The target is a phosphate ABC transporter substrate-binding protein from Glaciecola sp., possibly a single domain of it.

Target sequence: MPLVLAVHQDNEISSLDKKDVIDIYMGRYSTFPNGQIAKPVDFPTNSIERTTFYQALVGKTERKINAYWSRLLFSGRATPPLEASSKQAVIDLLGESTLIYIHKGDITKEMKIVYQL

Starting nanobody, numbered sequentially along the chain: QVQLVESGGGLVQAGGSLRLSCAASGITFFNNLLAWYRQDPGKQRALVARIYNEYIIDYDDSVKGRFTISRDNAKNTVHLQMNSLKPEDTAVYYCNARLLYEGVNYWGQGTQVTVSS

Predicted complex (target, then binder):
Amino acid sequence: MPLVLAVHQDNEISSLDKKDVIDIYMGRYSTFPNGQIAKPVDFPTNSIERTTFYQALVGKTERKINAYWSRLLFSGRATPPLEASSKQAVIDLLGESTLIYIHKGDITKEMKIVYQL
Amino acid sequence: QVQLVESGGGLVQAGGSLRLSCAASGITFFNNLLAWYRQDPGKQRALVARIYNEYIIDYDDSVKGRFTISRDNAKNTVHLQMNSLKPEDTAVYYCNARLLYEGVNYWGQGTQVTVSS
């Protein structure tokens, strides 16, 4: 099943390109392209969704993503995505400002797909 | 109401060990940056160690190899294992939690560590 990027149905953003997703998840921007706050959500550490996501998005292992964040977080340049404790927690964290990734088959009525990997 | 409570300080001979603990109520440590700082009289608080997760940890050079920071998500605690203590480690040690998305810092009241020759 392919992973998709989703926001809440009420979010003004209706689409993102790959660069937008990379910029938000890798901490290059803290906002959506329209200037509103973007809060990226990650699946649990070592989950198949998280591993699959970063490999597809930036071609990096989770180990390399951890090394990246070790440098940025401690230099004060960016904040890592908010880690959810489970798939259900990813769904529950959906809010006005959140950006999530999830399998297309798990999309709910409250979600709006903004990018397909 | 957020509270951070340190414990484990005390008087110890040079070369000895202490384990500091910090317990939180009113917030969860998960997804937040946790740290130990220390303060000498008349000086600013200085970073000793900080932890985001088991893969993302930072130490001041003066304590590397002697101190280990860790966290216990189930108990909502953060710990500092201090080995090979020196008189210059004498300070008040403070637990800090930085809520990364809220940009808010919480501090404990501090615990005294005294290392005698």
């Amino acid at each position: 099943m392919p992973l998709v990027l989703a926001v809440h149905q009420d979010n003004e953003i209706s689409s993102l390109d790959k660069k937008d997703v990379i910029d938000i998840y890798m901490g290059r921007y803290s906002t959506f392209p329209n200037g509103q706050i973007a809060k990226p959500v990650d699946f649990p550490t070592n989950s198949i969704e998280r591993t699959t996501f970063y490999q597809a998005l930036v071609g990096k292992t989770e180990r390399k993503i951890n090394a990246y964040w070790s440098r940025l977080l401690f230099s004060g340049r960016a904040t890592p995505p908010l880690e959810a404790s489970s798939k259900q927690a990813v769904i529950d964290l959906l809010g006005e400002s959140t950006l999530i990734y999830i399998h297309k088959g798990d999309i709910t009525k409250e979600m709006k797909i903004v990018y397909q990997l | 109401q957020v509270q951070l409570v340190e414990s484990g300080g005390g008087l110890v001979q040079a070369g000895g060990s202490l384990r500091l603990s910090c317990a939180a109520s009113g917030i969860t440590f998960f997804n937040n940056l946790l740290a130990w700082y220390r303060q000498d009289p008349g000086k600013q608080r200085a970073l000793v160690a900080r932890i985001y997760n088991e893969y993302i940890i930072d130490y001041d050079d003066s304590v590397k190899g002697r101190f280990t920071i860790s966290r216990d998500n189930a108990k909502n605690t953060v710990h500092l294992q201090m080995n090979s203590l020196k008189p210059e480690d004498t300070a008040v040690y403070y637990c800090n939690a930085r809520l990364l998305y809220e940009g808010v810092n919480y501090w404990g009241q501090g615990t005294q560590v005294t290392v005698s020759s």

All structures and binding effects described here are computed, not measured in a laboratory.

## Mutant 1: position 30

Swapping F to K at position 30, in the binder's CDR1, is computed to be unfavorable. F30 rests against target E83, whereas K30 forms a salt bridge with it. Pairing opposite charges brings no net benefit here, perhaps because water competes for both. The starting design is kept.

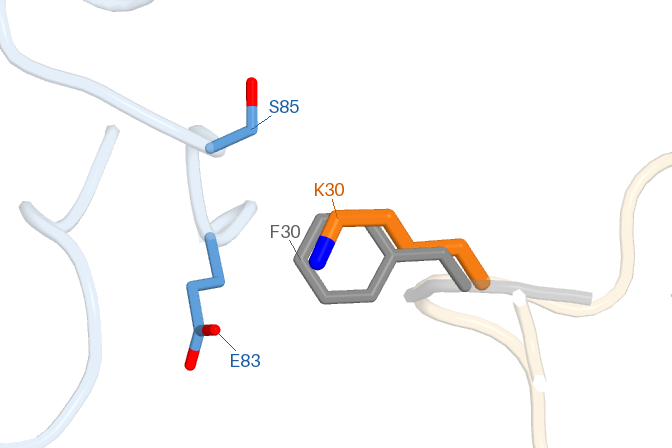
F to K at position 30 near target E83 and S85, with the old side chain gray, the new one orange and target residues blue. Here and below, any dashes link polar atoms that lie close in one sampled model; the text goes by what most predictions agree on, which may be fewer bonds.

## Mutant 2: position 30

F to N at position 30 also comes out behind in the prediction. The smaller, polar asparagine gives up the contact with target E83 and finds no lasting replacement. The starting design remains the best design so far.

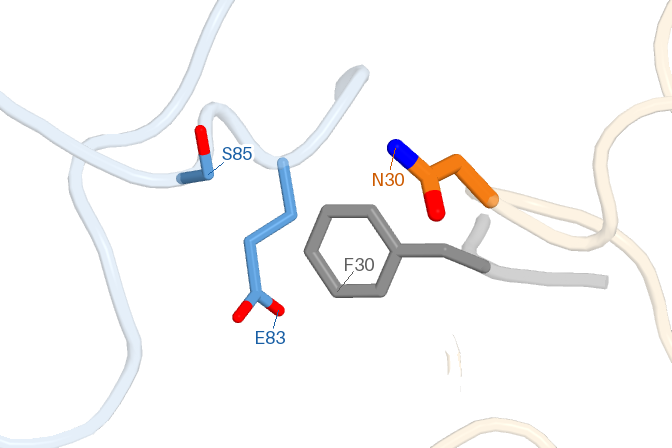
F to N at position 30, with target E83 and S85.

## Mutant 3: positions 32, 52, 56 and 98

Four swaps, N to K at position 32, Y to F at 52, I to L at 56 and R to L at 98, together give a predicted gain. Binder positions 32 (CDR1) and 98 (CDR3) make no steady target contact before or after. In CDR2, F52 lies against target L73 and P80, as the tyrosine did. L56 keeps the isoleucine's contacts with target S70 and F74 and adds W69 and L73, while binder L33 now reaches L73 too.

Fuller coverage of this largely nonpolar helical patch is a plausible explanation, although no single swap can be credited. All four are carried forward.

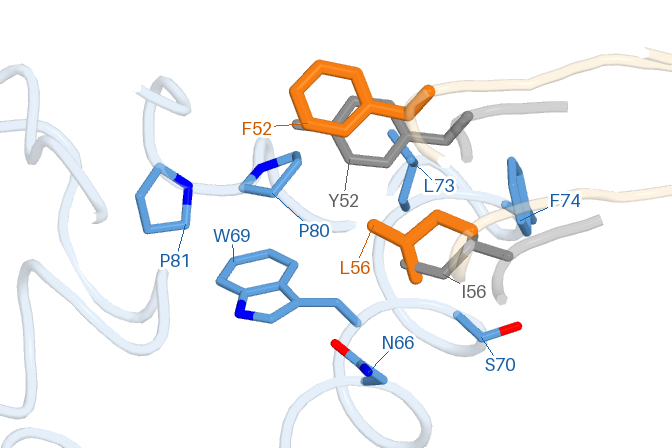
I to L at position 56 and Y to F at 52, with target W69, S70, L73, F74 and P80.

## Mutant 4: position 50

R to V at position 50, in CDR2, is predicted to be severely damaging. R50 both lies against target F74 and hydrogen-bonds to its backbone. Valine still touches F74, but its side chain cannot form that bond. Binder L56 also loses F74, and binder L100 trades target L73 for P80, suggesting that the arginine helps seat the surrounding residues.

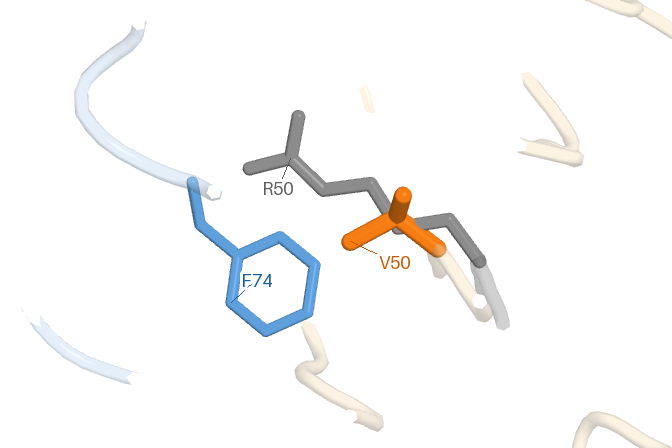
R to V at position 50, with target F74.

## Mutant 5: position 53

The swap of N to F at position 53, also in CDR2, brings a large predicted loss. N53 hydrogen-bonds to target E83, and with phenylalanine no reliable binding arrangement emerges. A bulky nonpolar ring is probably a poor neighbor for that carboxylate.

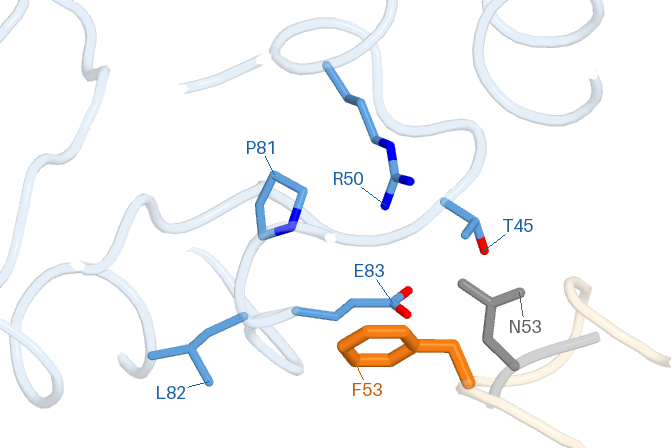
N to F at position 53, laid onto the earlier design's pose, with target T45, L82 and E83.

## Mutant 6: positions 52, 53, 100 and 101

Combining F to I at position 52, N to E at 53, L to A at 100 and Y to D at 101 is predicted to be strongly deleterious. Beforehand, the binder's CDR3 covers target L73 and T79 through L100, while Y101 touches target K39, T79 and L82 and hydrogen-bonds to the P80 backbone. The mutant cannot be placed with confidence. Smaller side chains may leave gaps, and binder E53 may repel target E83, but these effects cannot be separated.

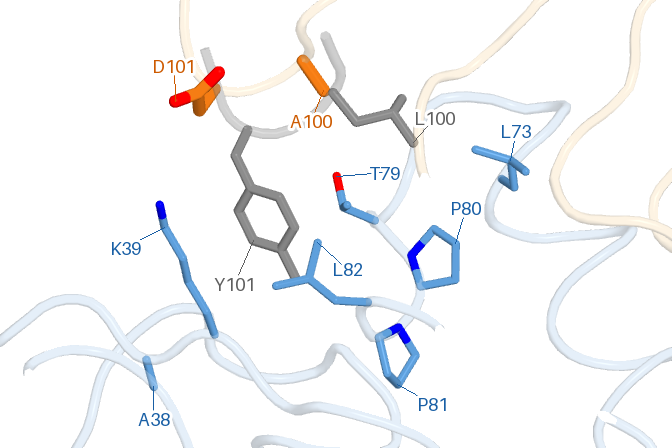
Y to D at position 101 and L to A at 100, laid onto the earlier pose, with target K39, L73, T79, P80 and L82.

## Mutant 7: positions 30, 50, 56 and 57

With F to V at position 30, R to K at 50, L to F at 56 and I to R at 57, the design falls far behind in the prediction. Binder F30 had covered target E83, A84 and S85, and the three CDR2 residues all met target F74, though I57 only marginally. The mutant's placement is uncertain, so disruption around F74 is just one possible cause.

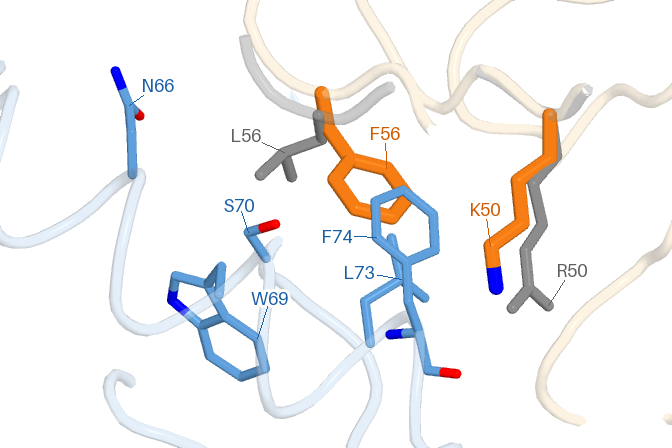
L to F at position 56 and R to K at 50, laid onto the earlier pose, with target W69, S70, L73 and F74.

## Mutant 8: position 52

F to S at position 52 is computed to be highly unfavorable. The phenyl ring spans target L73 and P80, and without it no dependable complex is modelled. Serine is probably too small and polar to cover these two hydrophobic residues.

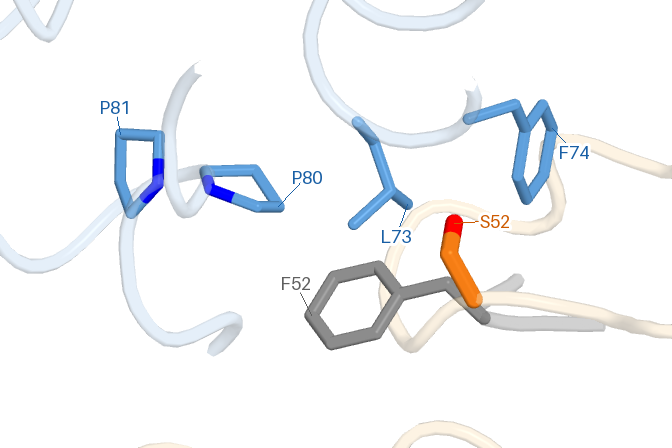
F to S at position 52, laid onto the earlier pose, with target L73, F74 and P80.

## Mutant 9: position 50

Made alone, R to K at position 50 produces a large predicted loss. Lysine keeps the positive charge and touches target L73 and F74, but its hydrogen bond goes to the backbone of L73 instead of F74. Binder L56 loses F74 and binder L100 loses L73. Charge alone appears insufficient, and arginine's reach and flat guanidinium group probably matter.

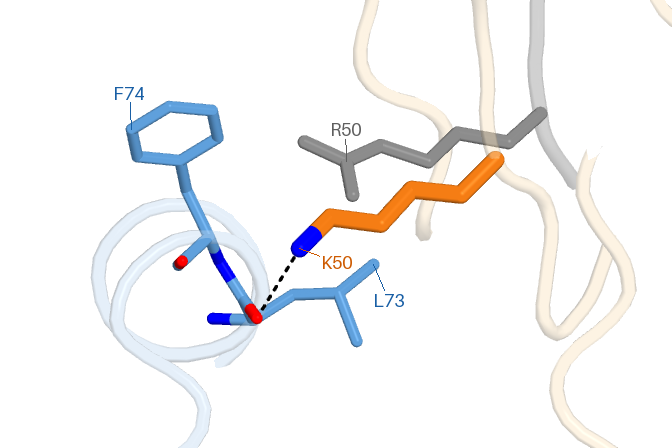
R to K at position 50, with target L73 and F74.

## Mutant 10: position 31

N to I at position 31, in CDR1, is predicted to be very damaging. N31 sits against target L82 and E83 and hydrogen-bonds to the E83 backbone. The mutant has no well-defined position on the target, possibly because the branched, nonpolar side chain cannot serve that polar backbone.

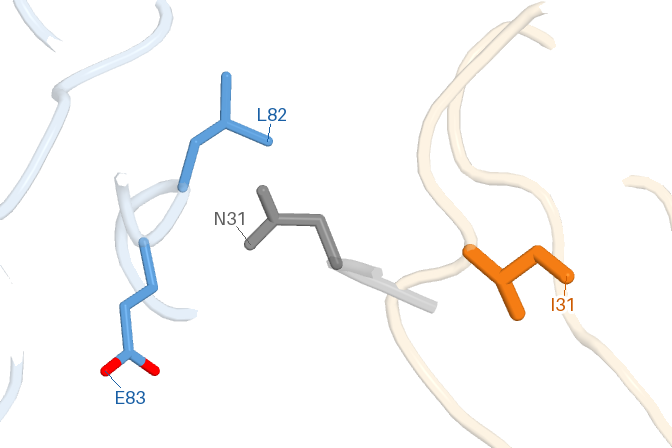
N to I at position 31, laid onto the earlier pose, with target L82 and E83.

## Mutant 11: position 101

Y to R at position 101 is predicted to be advantageous. Arginine retains the contact with target T79 and the hydrogen bond to the P80 backbone, but loses the tyrosine's contacts with K39 and, in this model, L82. Fewer contacts do not explain a gain, though guanidinium may be a better partner for the backbone carbonyl. R101 joins the best design so far.

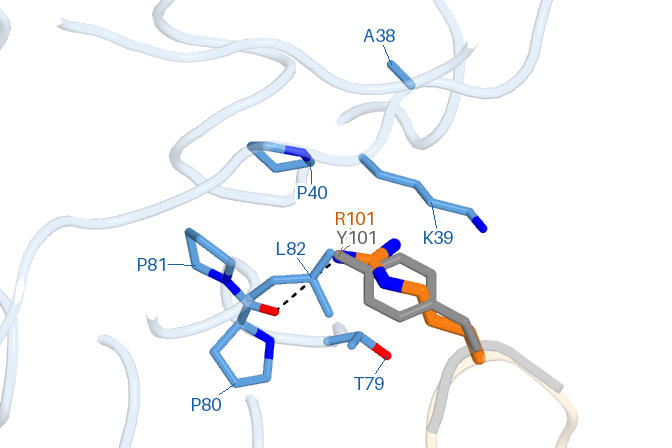
Y to R at position 101, with target K39, T79, P80 and L82.

## Mutant 12: position 53

Changing N to G at position 53 is computed to be strongly unfavorable. In the best design so far, N53 only grazes target T45 and E83, and glycine makes no steady contact. Beyond the site, binder E54 loses a hydrogen bond to target T45 and binder L56 loses target S70. Asparagine may therefore help hold CDR2 in shape, which flexible glycine would do poorly.

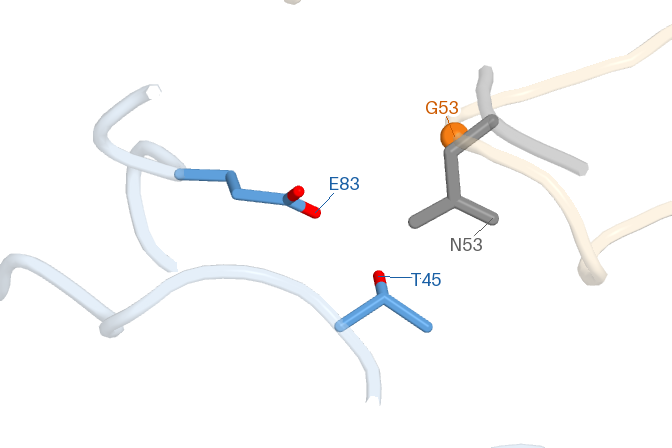
N to G at position 53, with target T45 and E83.

## Mutant 13: position 30

F to S at position 30 comes out ahead in the prediction and is carried forward. The ring's contacts with target E83, A84 and S85 disappear, and serine makes no lasting ones. The contacts do not explain this result: asparagine also lets go of the target, yet gives a predicted loss, albeit in the starting design.

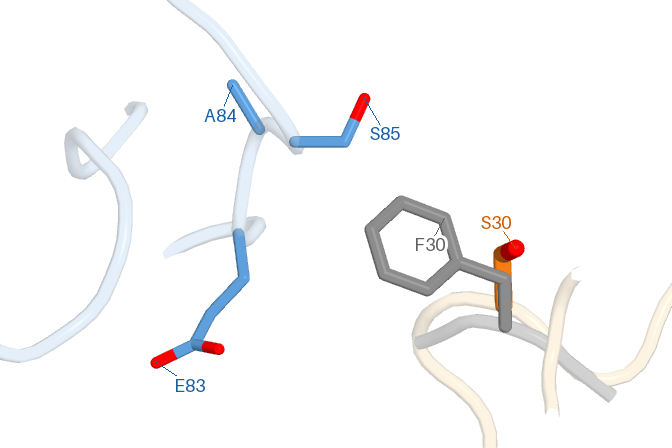
F to S at position 30, with target E83, A84 and S85.

## Mutant 14: position 101

R to N at position 101 is predicted to be deleterious. In the best design so far, R101 lies along target T79 and L82 and hydrogen-bonds to the P80 backbone. Asparagine merely brushes T79 and L82 and lacks the bond, probably because it is too short.

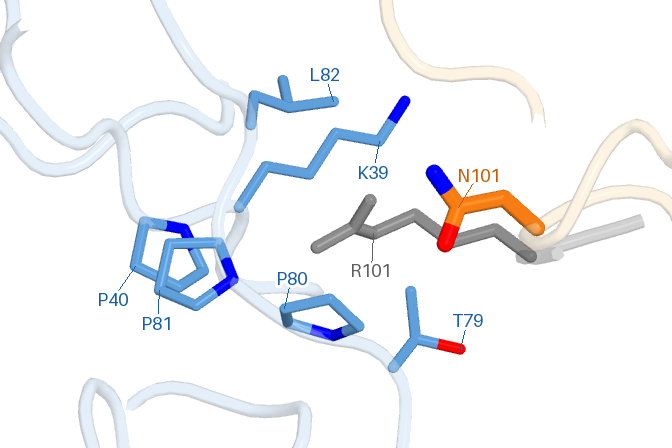
R to N at position 101, with target T79, P80 and L82.

## Mutant 15: positions 31, 50, 52 and 57

Together, N to D at position 31, R to S at 50, F to Y at 52 and I to S at 57 give a large predicted loss. The replaced residues include the binder's partners for the backbones of target E83 and F74, and no trustworthy arrangement remains. Removing R50 could be enough, judging by the single swaps there, but the other three may contribute.

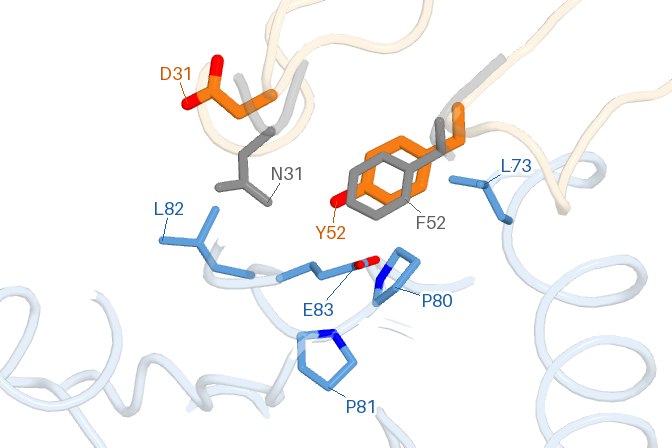
F to Y at position 52 and N to D at 31, with target L73, P80, L82 and E83.

## Mutant 16: position 50

R to G at position 50 comes out far behind in the prediction. The hydrogen bond to target F74 disappears, and glycine scarcely reaches that residue. Binder L33 gains contact with F74, but binder L56 loses it, as it does with valine or lysine at position 50. This recurring loss supports an organizing role for arginine.

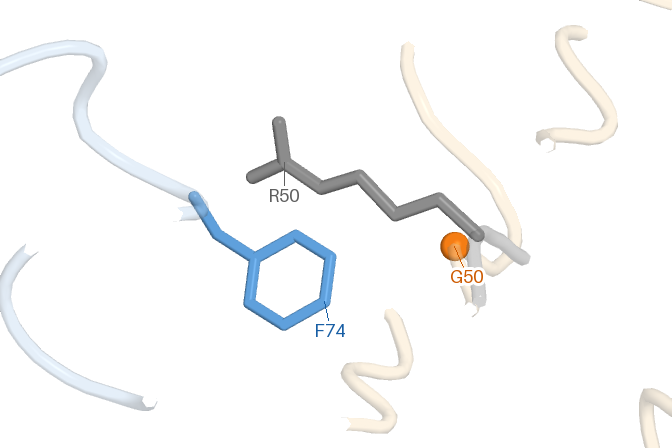
R to G at position 50, with target F74.

## Mutant 17: position 101

The conservative swap of R to K at position 101 is computed to be unfavorable. Lysine keeps target T79 but loses L82 and the hydrogen bond to the P80 backbone. Since the charge is unchanged, arginine's geometry seems to be what suits this site.

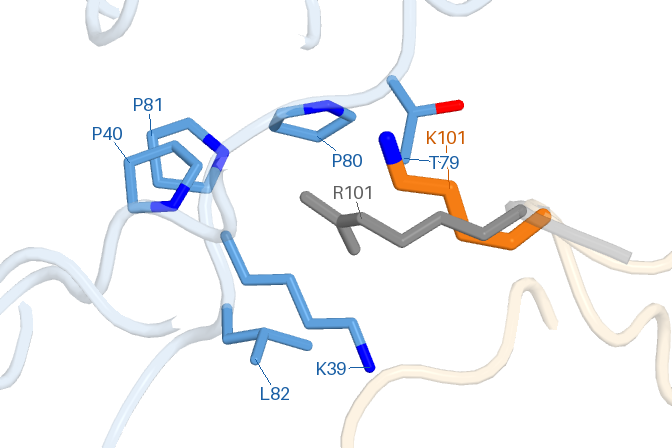
R to K at position 101, with target T79, P80 and L82.

## Mutant 18: position 101

R to A at position 101 likewise yields a predicted loss. Alanine retains none of arginine's contacts with target T79, P80 and L82, consistent with a need for a long side chain that can donate a hydrogen bond.

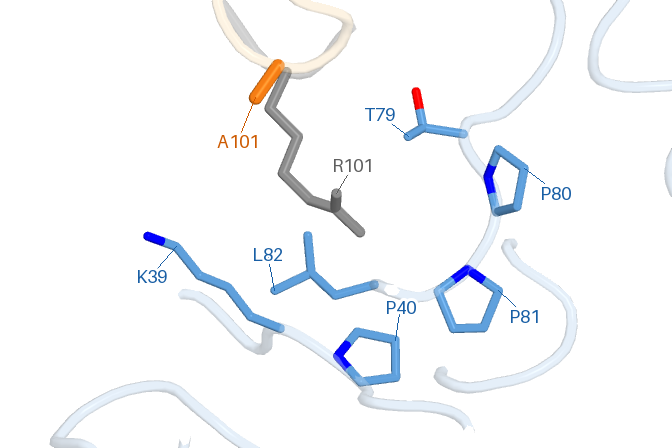
R to A at position 101, with target T79, P80 and L82.

## The resulting design

The best design overall is mutant 13, which combines the four swaps of mutant 3 with Y to R at position 101 and F to S at position 30. It comes out far ahead of the starting design in the prediction, with a confidently modelled interface.

Final sequence: QVQLVESGGGLVQAGGSLRLSCAASGITFSNKLLAWYRQDPGKQRALVARIFNEYLIDYDDSVKGRFTISRDNAKNTVHLQMNSLKPEDTAVYYCNALLLREGVNYWGQGTQVTVSS

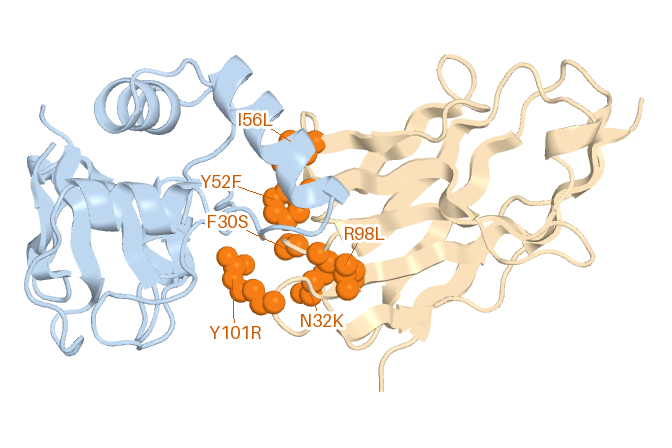
The final complex, with the target pale blue, the binder pale orange and side chains that differ from the start as orange spheres.

The predictions favor a binder that covers the target's nonpolar patch at W69, L73, F74 and P80. An aromatic ring at binder position 52 and leucine at 56 suit this surface, supported by L33 and L100. Binder Y55 meets target T45, N46 and N66, and binder D58 touches F74, but neither is varied, so their preferences remain open.

Around the patch, the predictions favor well-placed hydrogen bonds: binder R50 to the backbone of target F74, R101 to the backbone of P80, N31 to the backbone of E83, and N53 to E83. Serine is favored at binder position 30, even without steady contact.

The swaps to avoid, according to the predictions, are lysine or short side chains in place of either arginine, serine at 52, isoleucine at 31, and phenylalanine or glycine at 53. At these positions, the target appears to want the right shape and hydrogen-bond geometry more than charge alone.